Nanobody variants against a bacterial DUF3293 domain-containing protein

The target was a bacterial DUF3293 domain-containing protein, possibly a single domain of it: MHPAYFKTQFLTQELVELWPQEFVIVTAYATTGTQWPLEQNEAADRRLESELRVRGGWLMRLTGFSPSTGHAEPGWAFEMLFEEACDLGLRYLQDAIYHVTGDELSVSFCDDRRKQIPVGSFRERLHP

The starting nanobody, numbered sequentially along the chain: QLQLVESGGGLVQPGGSLRLSCEASGFTSGFAVMGWYRQAPGKQRELVAFIFRSGFLIYADSVKGRFTISRDNAKNTVYLQMNSLRPEDTAIYYCAAIQVTRDRSKYYWGKGTPVTVSS

In silico complex, binder last:
């Protein structure tokens, strides 16, 4: 697993007073090591947003920031079971997703290597 | 014209200090993250320090305890106080700033300011 996944910080423009006990964080932007044109990234992100809004439930915009690369990638936080979220990540060509239980942040490959790997406190990595 | 302008670089002896400034001009909104990278000749660009709007700080291990990042949000300016400078701190220092919107992130970079630490 690329070391950058363990250093990711999350940026939000919205005040969230109550976070679900369990949720996932998924981006539709090109995964680490791949570059897409901006329009392709934005189109994938709009497709993910539309799918999540049709599905319904709690949904929040989060942006992942990597100190290692200096990149900030828009993504979404939403309630979904771990196995389902990994399958979603595969459909959006993602290597990995984040999973949060309480304040515990983990990262997982989306494919058959999927396993929740501890990262640390989610709230310590969340910046308004 | 939107731009980041660095200043404060120069030549200094080992053990000396410099204060870098980076002023963002032409912007109507603030930045989620501001900070500094550096690149020495023949080396990859590396993180030096970043400061988040929230006040959260990130420092490279090599500069912790010697460098202090701060920001003045009213002036859209970020500062890097560099103390106890060493020859290995010699590099071009680049200001970076990131705006985050609901739809995308916008990245801004300065031209860089050279810092040389030499006897």
């Amino acid at each position: 697993m690329h070391p950058a996944y363990f250093k990711t910080q999350f940026l939000t423009q919205e005040l969230v007073e109550l976070w679900p006990q369990e949720f996932v964080i998924v981006t539709a932007y090109a995964t680490t090591g791949t570059q897409w044109p901006l329009e392709q990234n934005e189109a994938a992100d709009r497709r993910l947003e539309s799918e999540l809004r049709v599905r319904g439930g709690w949904l929040m915009r989060l942006t992942g920031f990597s100190p290692s690369t200096g990149h900030a990638e828009p993504g979404w936080a939403f309630e979904m079971l771990f196995e389902e979220a990994c399958d979603l990540g595969l459909r959006y060509l993602q290597d990995a997703i984040y999973h949060v239980t309480g304040d515990e942040l983990s990262v997982s490959f989306c494919d058959d290597r999927r396993k929740q790997i501890p990262v640390g406190s989610f709230r310590e990595r969340l910046h308004p | 014209q939107l731009q980041l302008v660095e200043s404060g670089g120069g030549l200094v002896q080992p053990g000396g200090s410099l204060r870098l400034s980076c002023e963002a001009s032409g912007f109507t909104s603030g930045f989620a993250v501001m900070g500094w990278y550096r690149q020495a000749p023949g080396k990859q660009r590396e993180l030096v320090a970043f400061i988040f709007r929230s006040g959260f700080l990130i420092y490279a291990d090599s500069v912790k305890g010697r460098f202090t990042i701060s920001r003045d949000n009213a002036k859209n300016t970020v500062y890097l106080q560099m103390n106890s400078l060493r020859p290995e701190d010699t590099a071009i220092y680049y200001c970076a700033a990131i705006q985050v919107t609901r739809d995308r992130s916008k990245y801004y970079w300065g031209k860089g300011t050279p810092v040389t630490v030499s006897s």

All structures and effects on binding described here were computed, not measured.

The first design, Val100Tyr + Asp103Glu in CDR3, came out far behind the starting sequence in the prediction. Val100 had rested against target Leu11 and Thr63, with a backbone hydrogen bond to Gln13, while Asp103 had made little contact. The variant could not be placed reliably on the target, so neither edit could be singled out. The start remained the parent sequence, the best so far and the basis for further edits.

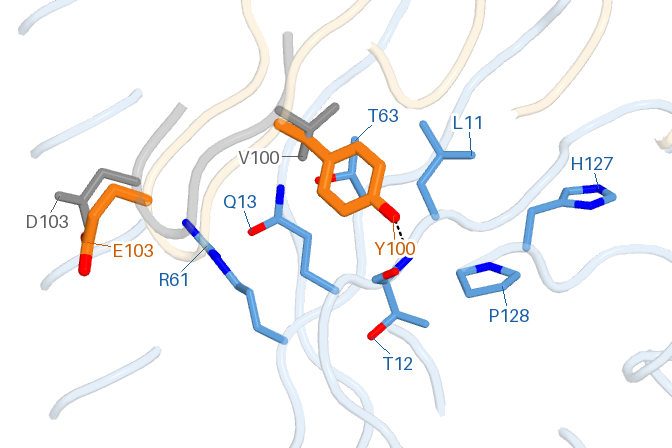
Val100Tyr + Asp103Glu near target Leu11, Gln13, Arg61 and Thr63, with old side chains gray, new ones orange and target residues blue. In every panel, a dashed line is a polar contact in that particular model; the discussion ignores those that don't recur across predictions.

Phe56Arg in CDR2 came out ahead in the prediction and entered the parent sequence. The phenylalanine had touched target Gln9 and His127. Arginine kept the His127 contact, lay against target Glu124 and hydrogen-bonded to the backbone of Arg123 and Glu124. A long hydrogen-bond donor probably suited this helical stretch. Elsewhere, binder Asp103 gained a salt bridge to target Arg61.

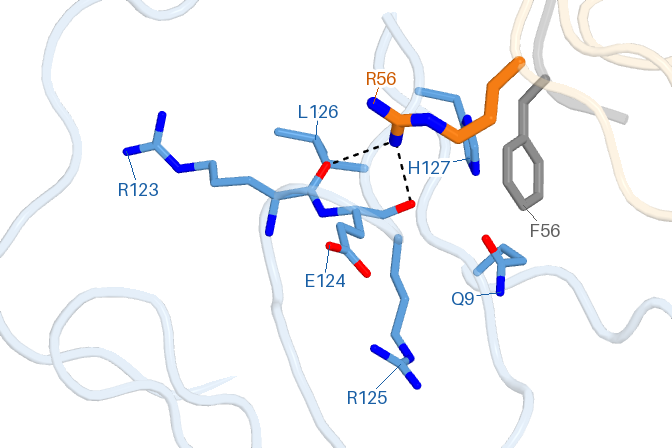
Phe56Arg beside target Gln9, Arg123, Glu124 and His127.

Thr101His + Arg102His in CDR3 fell behind the parent sequence. Position 101 only grazed the target with either side chain. His102 kept the backbone hydrogen bonds to target Gln13 and Arg61 and met Trp76, but lacked the arginine's salt bridge to Glu49. The cost could have come from either edit.

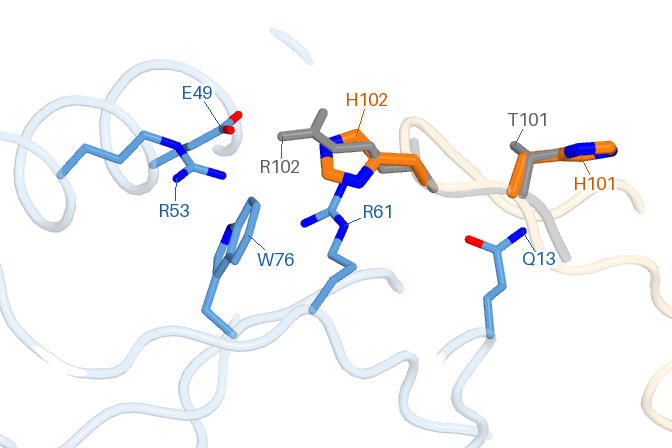
Thr101His + Arg102His with target Gln13, Glu49, Arg61 and Trp76.

Ser105Ala in CDR3 came out about level and was not kept. Both side chains sat against target Ala72, suggesting that the hydroxyl added little in this setting.

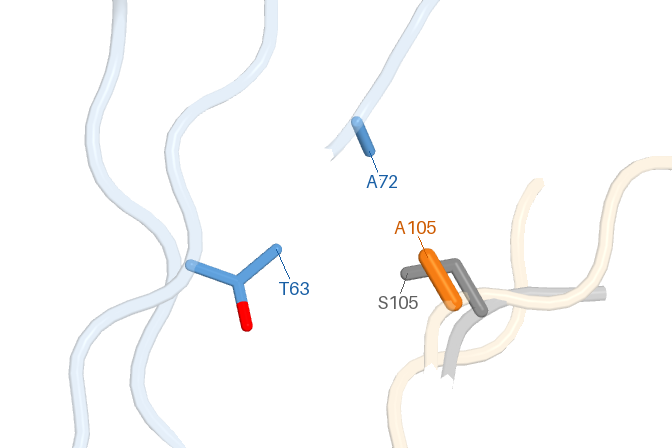
Ser105Ala next to target Thr63 and Ala72.

The prediction put Tyr107Leu, also in CDR3, ahead, and the edit was carried forward. Tyrosine had contacted target His71 and Ala72 and hydrogen-bonded to the Ala72 backbone. Leucine lay against target Gly70 instead, and binder Ser105 took up a bond to the Ala72 backbone, while binder Ser54 lost its bond to target His127. A smaller residue may have fitted this strand more easily.

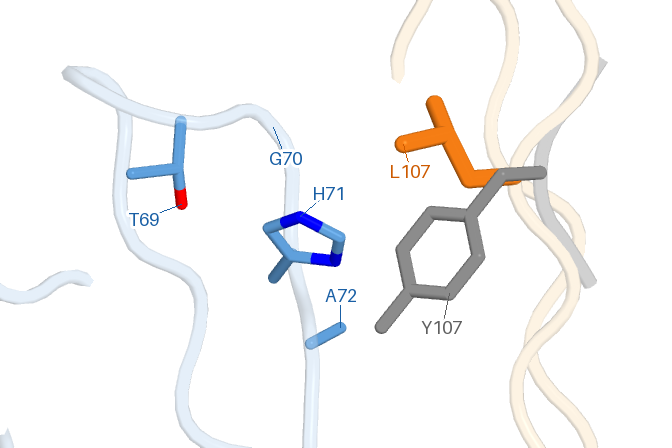
Tyr107Leu along target Gly70, His71 and Ala72.

Val33Trp + Arg56Gln came out behind. In CDR1, Val33 had touched target Leu11 and Phe65, whereas tryptophan met Phe65 and Gly70. Gln56 hydrogen-bonded to target His127 but gave up the arginine's hold on Glu124. Binder Phe52, Ile98 and Ser105 also lost contacts. The bulky indole may have displaced its neighbours, although its effect could not be separated from that of the shorter residue at 56.

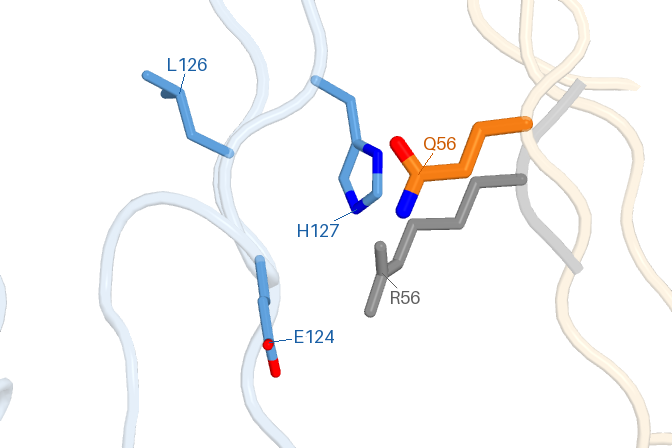
Arg56Gln near target Glu124, Leu126 and His127.

With Phe52Asn in CDR2, the design dropped far behind in the prediction. The ring had spanned target Gln9, Leu11, Phe65 and His127, while asparagine reached only His127, to which it hydrogen-bonded. Nearby contacts shifted too, and binder Val100 lost its backbone bond to target Gln13. A small polar group apparently could not replace a ring covering this partly hydrophobic patch.

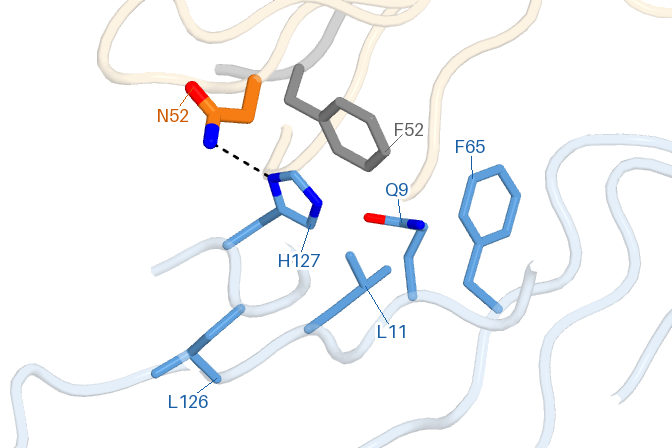
Phe52Asn among target Gln9, Leu11, Phe65 and His127.

Ser54His + Ser105Ala moved ahead, and both edits joined the parent sequence. In CDR2, Ser54 had scarcely reached target His127, whereas histidine lay against both His127 and Pro128. Ala105 stayed on target Ala72 without the serine's hydrogen bond. Since Ser105Ala alone had been neutral, His54 seemed the likelier contributor, but that comparison involved an earlier parent sequence.

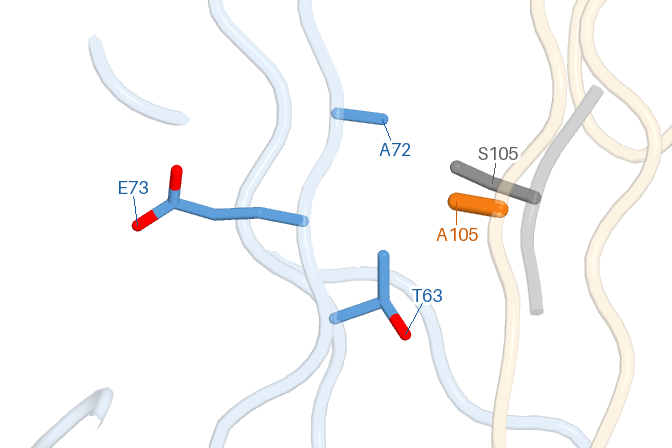
Ser105Ala with target Thr63, Ala72 and Glu73.

Asp103Gly in CDR3 finished behind. Aspartate had formed a salt bridge with target Arg61, despite lying near the acidic Asp45 and Glu49. Glycine made backbone hydrogen bonds to target Gln13 and Thr63, but that bridge disappeared, as did the one from binder Arg102 to target Glu49. Lost charge pairing and a more flexible loop may have outweighed the new bonds.

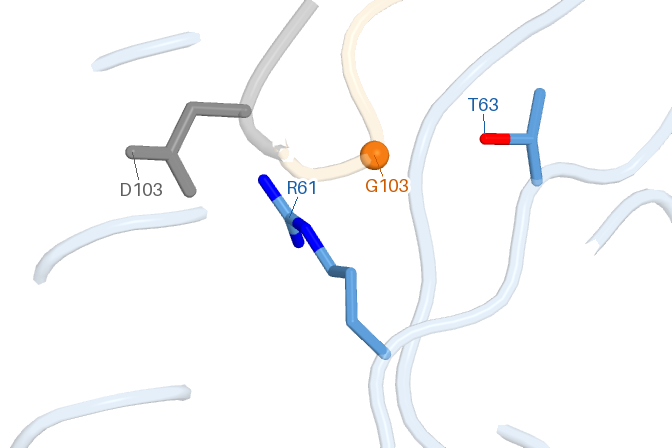
Asp103Gly near target Arg61 and Thr63, with the old binder laid onto the new pose.

Arg102Phe left the prediction about where it was, so arginine stayed. It had paired with target Glu49, but close to the positive charges of Arg53 and Arg61. Phenylalanine rested on target Arg61 and Trp76, keeping the backbone bond to Arg61 and losing the one to Gln13. Added packing and reduced repulsion plausibly offset the polar losses.

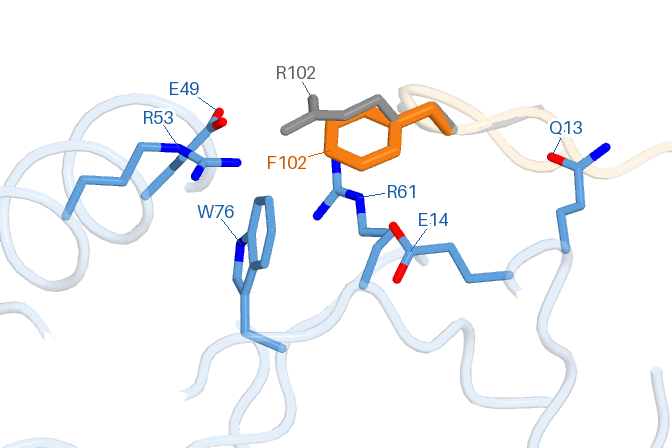
Arg102Phe among target Gln13, Glu49, Arg53, Arg61 and Trp76.

Ile58Leu in CDR2 roughly tied with the parent sequence and was set aside. Isoleucine had contacted target Gln9, while leucine only brushed Gln9 and Pro67. Framework Tyr37 of the binder gained contact with target Pro67, perhaps compensating.

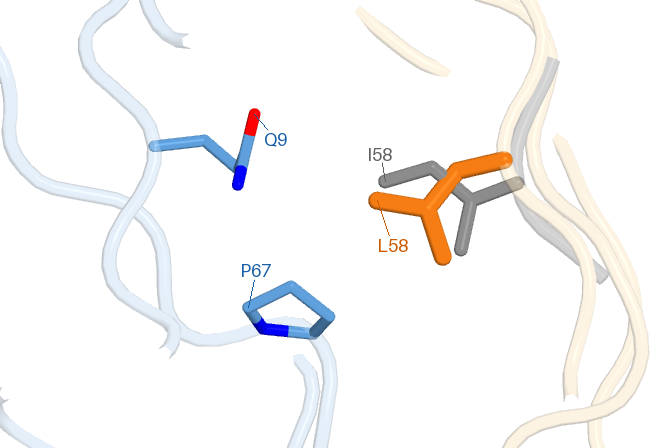
Ile58Leu beside target Gln9 and Pro67.

Ala105Val came out behind in the prediction. Alanine had touched only target Ala72, and valine added Thr63, Glu73 and Pro74. The contacts did not explain the decline, though a branched side chain may have been awkward so close to the target's strands.

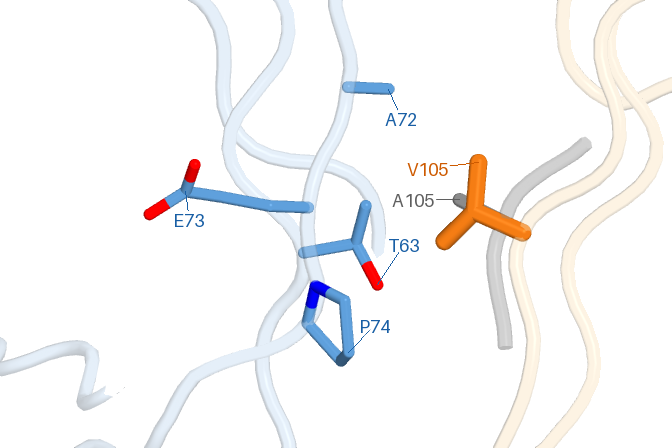
Ala105Val with target Thr63, Ala72, Glu73 and Pro74.

Phe50Met in CDR2 ran about even and was not adopted. Methionine covered target Phe65 and Pro67 as the ring had, although binder Arg102 lost its backbone bond to target Gln13. Hydrophobic bulk seemed to matter more here than aromaticity.

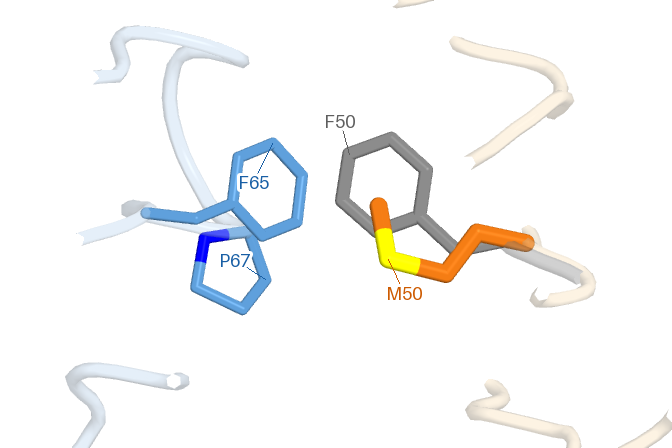
Phe50Met next to target Phe65 and Pro67.

Ile98Val + Leu107Thr in CDR3 came out ahead, and this design became the parent sequence. Valine preserved the isoleucine's contact with target Phe65. Where leucine had simply leaned on target Gly70, threonine hydrogen-bonded to its backbone. Binder Tyr37 also gained contact with target Pro67, and binder His54 a hydrogen bond to target His127. A short hydroxyl side chain plausibly suited the accessible backbone at a glycine, but neither edit was tried alone.

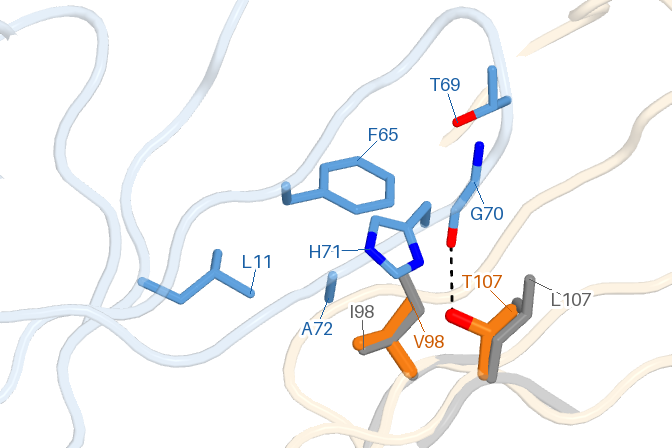
Ile98Val + Leu107Thr near target Leu11, Phe65, Gly70 and Ala72.

Phe52Trp trailed the parent sequence in the prediction. Tryptophan retained the contacts with target Gln9 and His127 but lost those with Leu11 and Phe65, and the salt bridge from binder Asp103 to target Arg61 also went. The larger ring probably could not settle onto the hydrophobic residues that phenylalanine had reached.

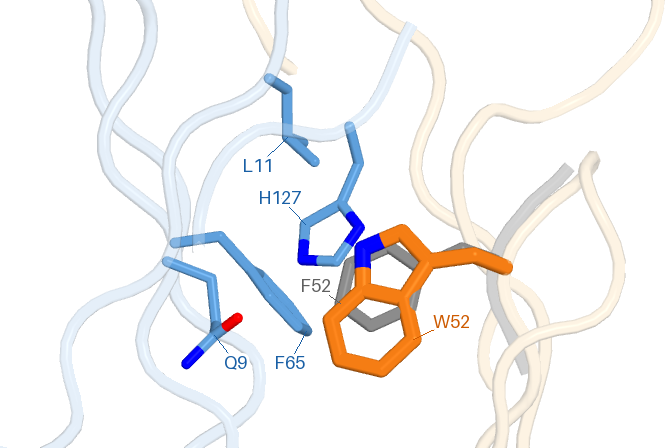
Phe52Trp among target Gln9, Leu11, Phe65 and His127.

Arg56Asn + Ala105Met landed far behind. Asparagine hydrogen-bonded to target His127 but did not reach Glu124 as arginine had. Methionine left target Ala72 for Thr63, Glu73 and Pro74, and binder framework residues Tyr37 and Leu47 lost their packing against target Pro67. The result echoed earlier setbacks with a shorter residue at 56 or a larger one at 105, without showing which mattered more.

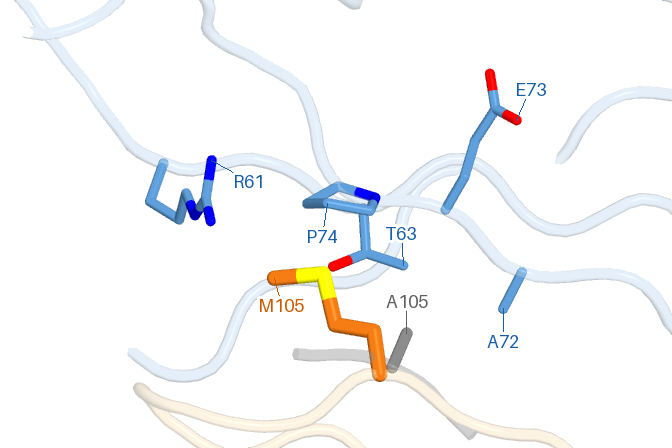
Ala105Met beside target Thr63, Ala72, Glu73 and Pro74.

His54Ala made little difference to the prediction, and histidine was retained. Alanine still touched target Pro128 but lost both the packing and the hydrogen bond with His127, which suggested that those interactions were dispensable.

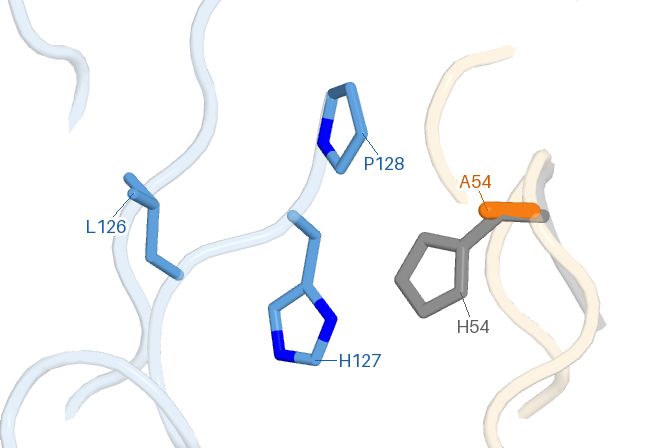
His54Ala near target Leu126, His127 and Pro128.

The best design overall carried Ser54His + Phe56Arg + Ile98Val + Ser105Ala + Tyr107Thr and came out far ahead of the start in the prediction, with a confidently modelled interface: QLQLVESGGGLVQPGGSLRLSCEASGFTSGFAVMGWYRQAPGKQRELVAFIFRHGRLIYADSVKGRFTISRDNAKNTVYLQMNSLRPEDTAIYYCAAVQVTRDRAKTYWGKGTPVTVSS

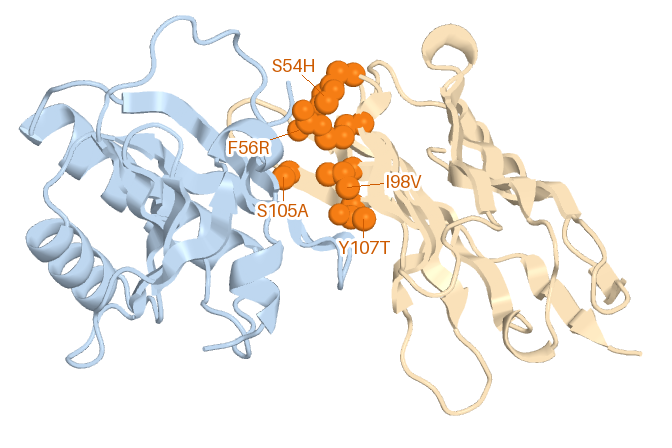
The whole final complex, with the target pale blue, the binder pale orange and side chains that differ from the start as orange spheres.

Taken together, the predictions favored a hydrophobic centre over target Leu11, Phe65 and Pro67. Binder Phe52 was central to it and outperformed both asparagine and tryptophan. Around it lay Val33, Tyr37 and Leu47, with phenylalanine or methionine at 50, isoleucine or leucine at 58, and a branched aliphatic residue at 98.

At the edges, they favored hydrogen bonds to the target's backbone, from a long Arg56 to target Glu124 and, on the evidence of a paired edit, from a short Thr107 to target Gly70. In the best design, binder Val100 and Arg102 made backbone bonds to target Gln13, while binder Asp103 and Arg104 paired with target Arg61 and Glu42, respectively. Binder position 105 did best with alanine or serine, whereas 54 tolerated alanine and 102 phenylalanine. The predictions argued against enlarging 105, replacing Phe52 or putting glycine at 103. Less certainly, because those edits came in pairs, they also disfavored shorter amides at 56 and large aromatics at 33 or 100.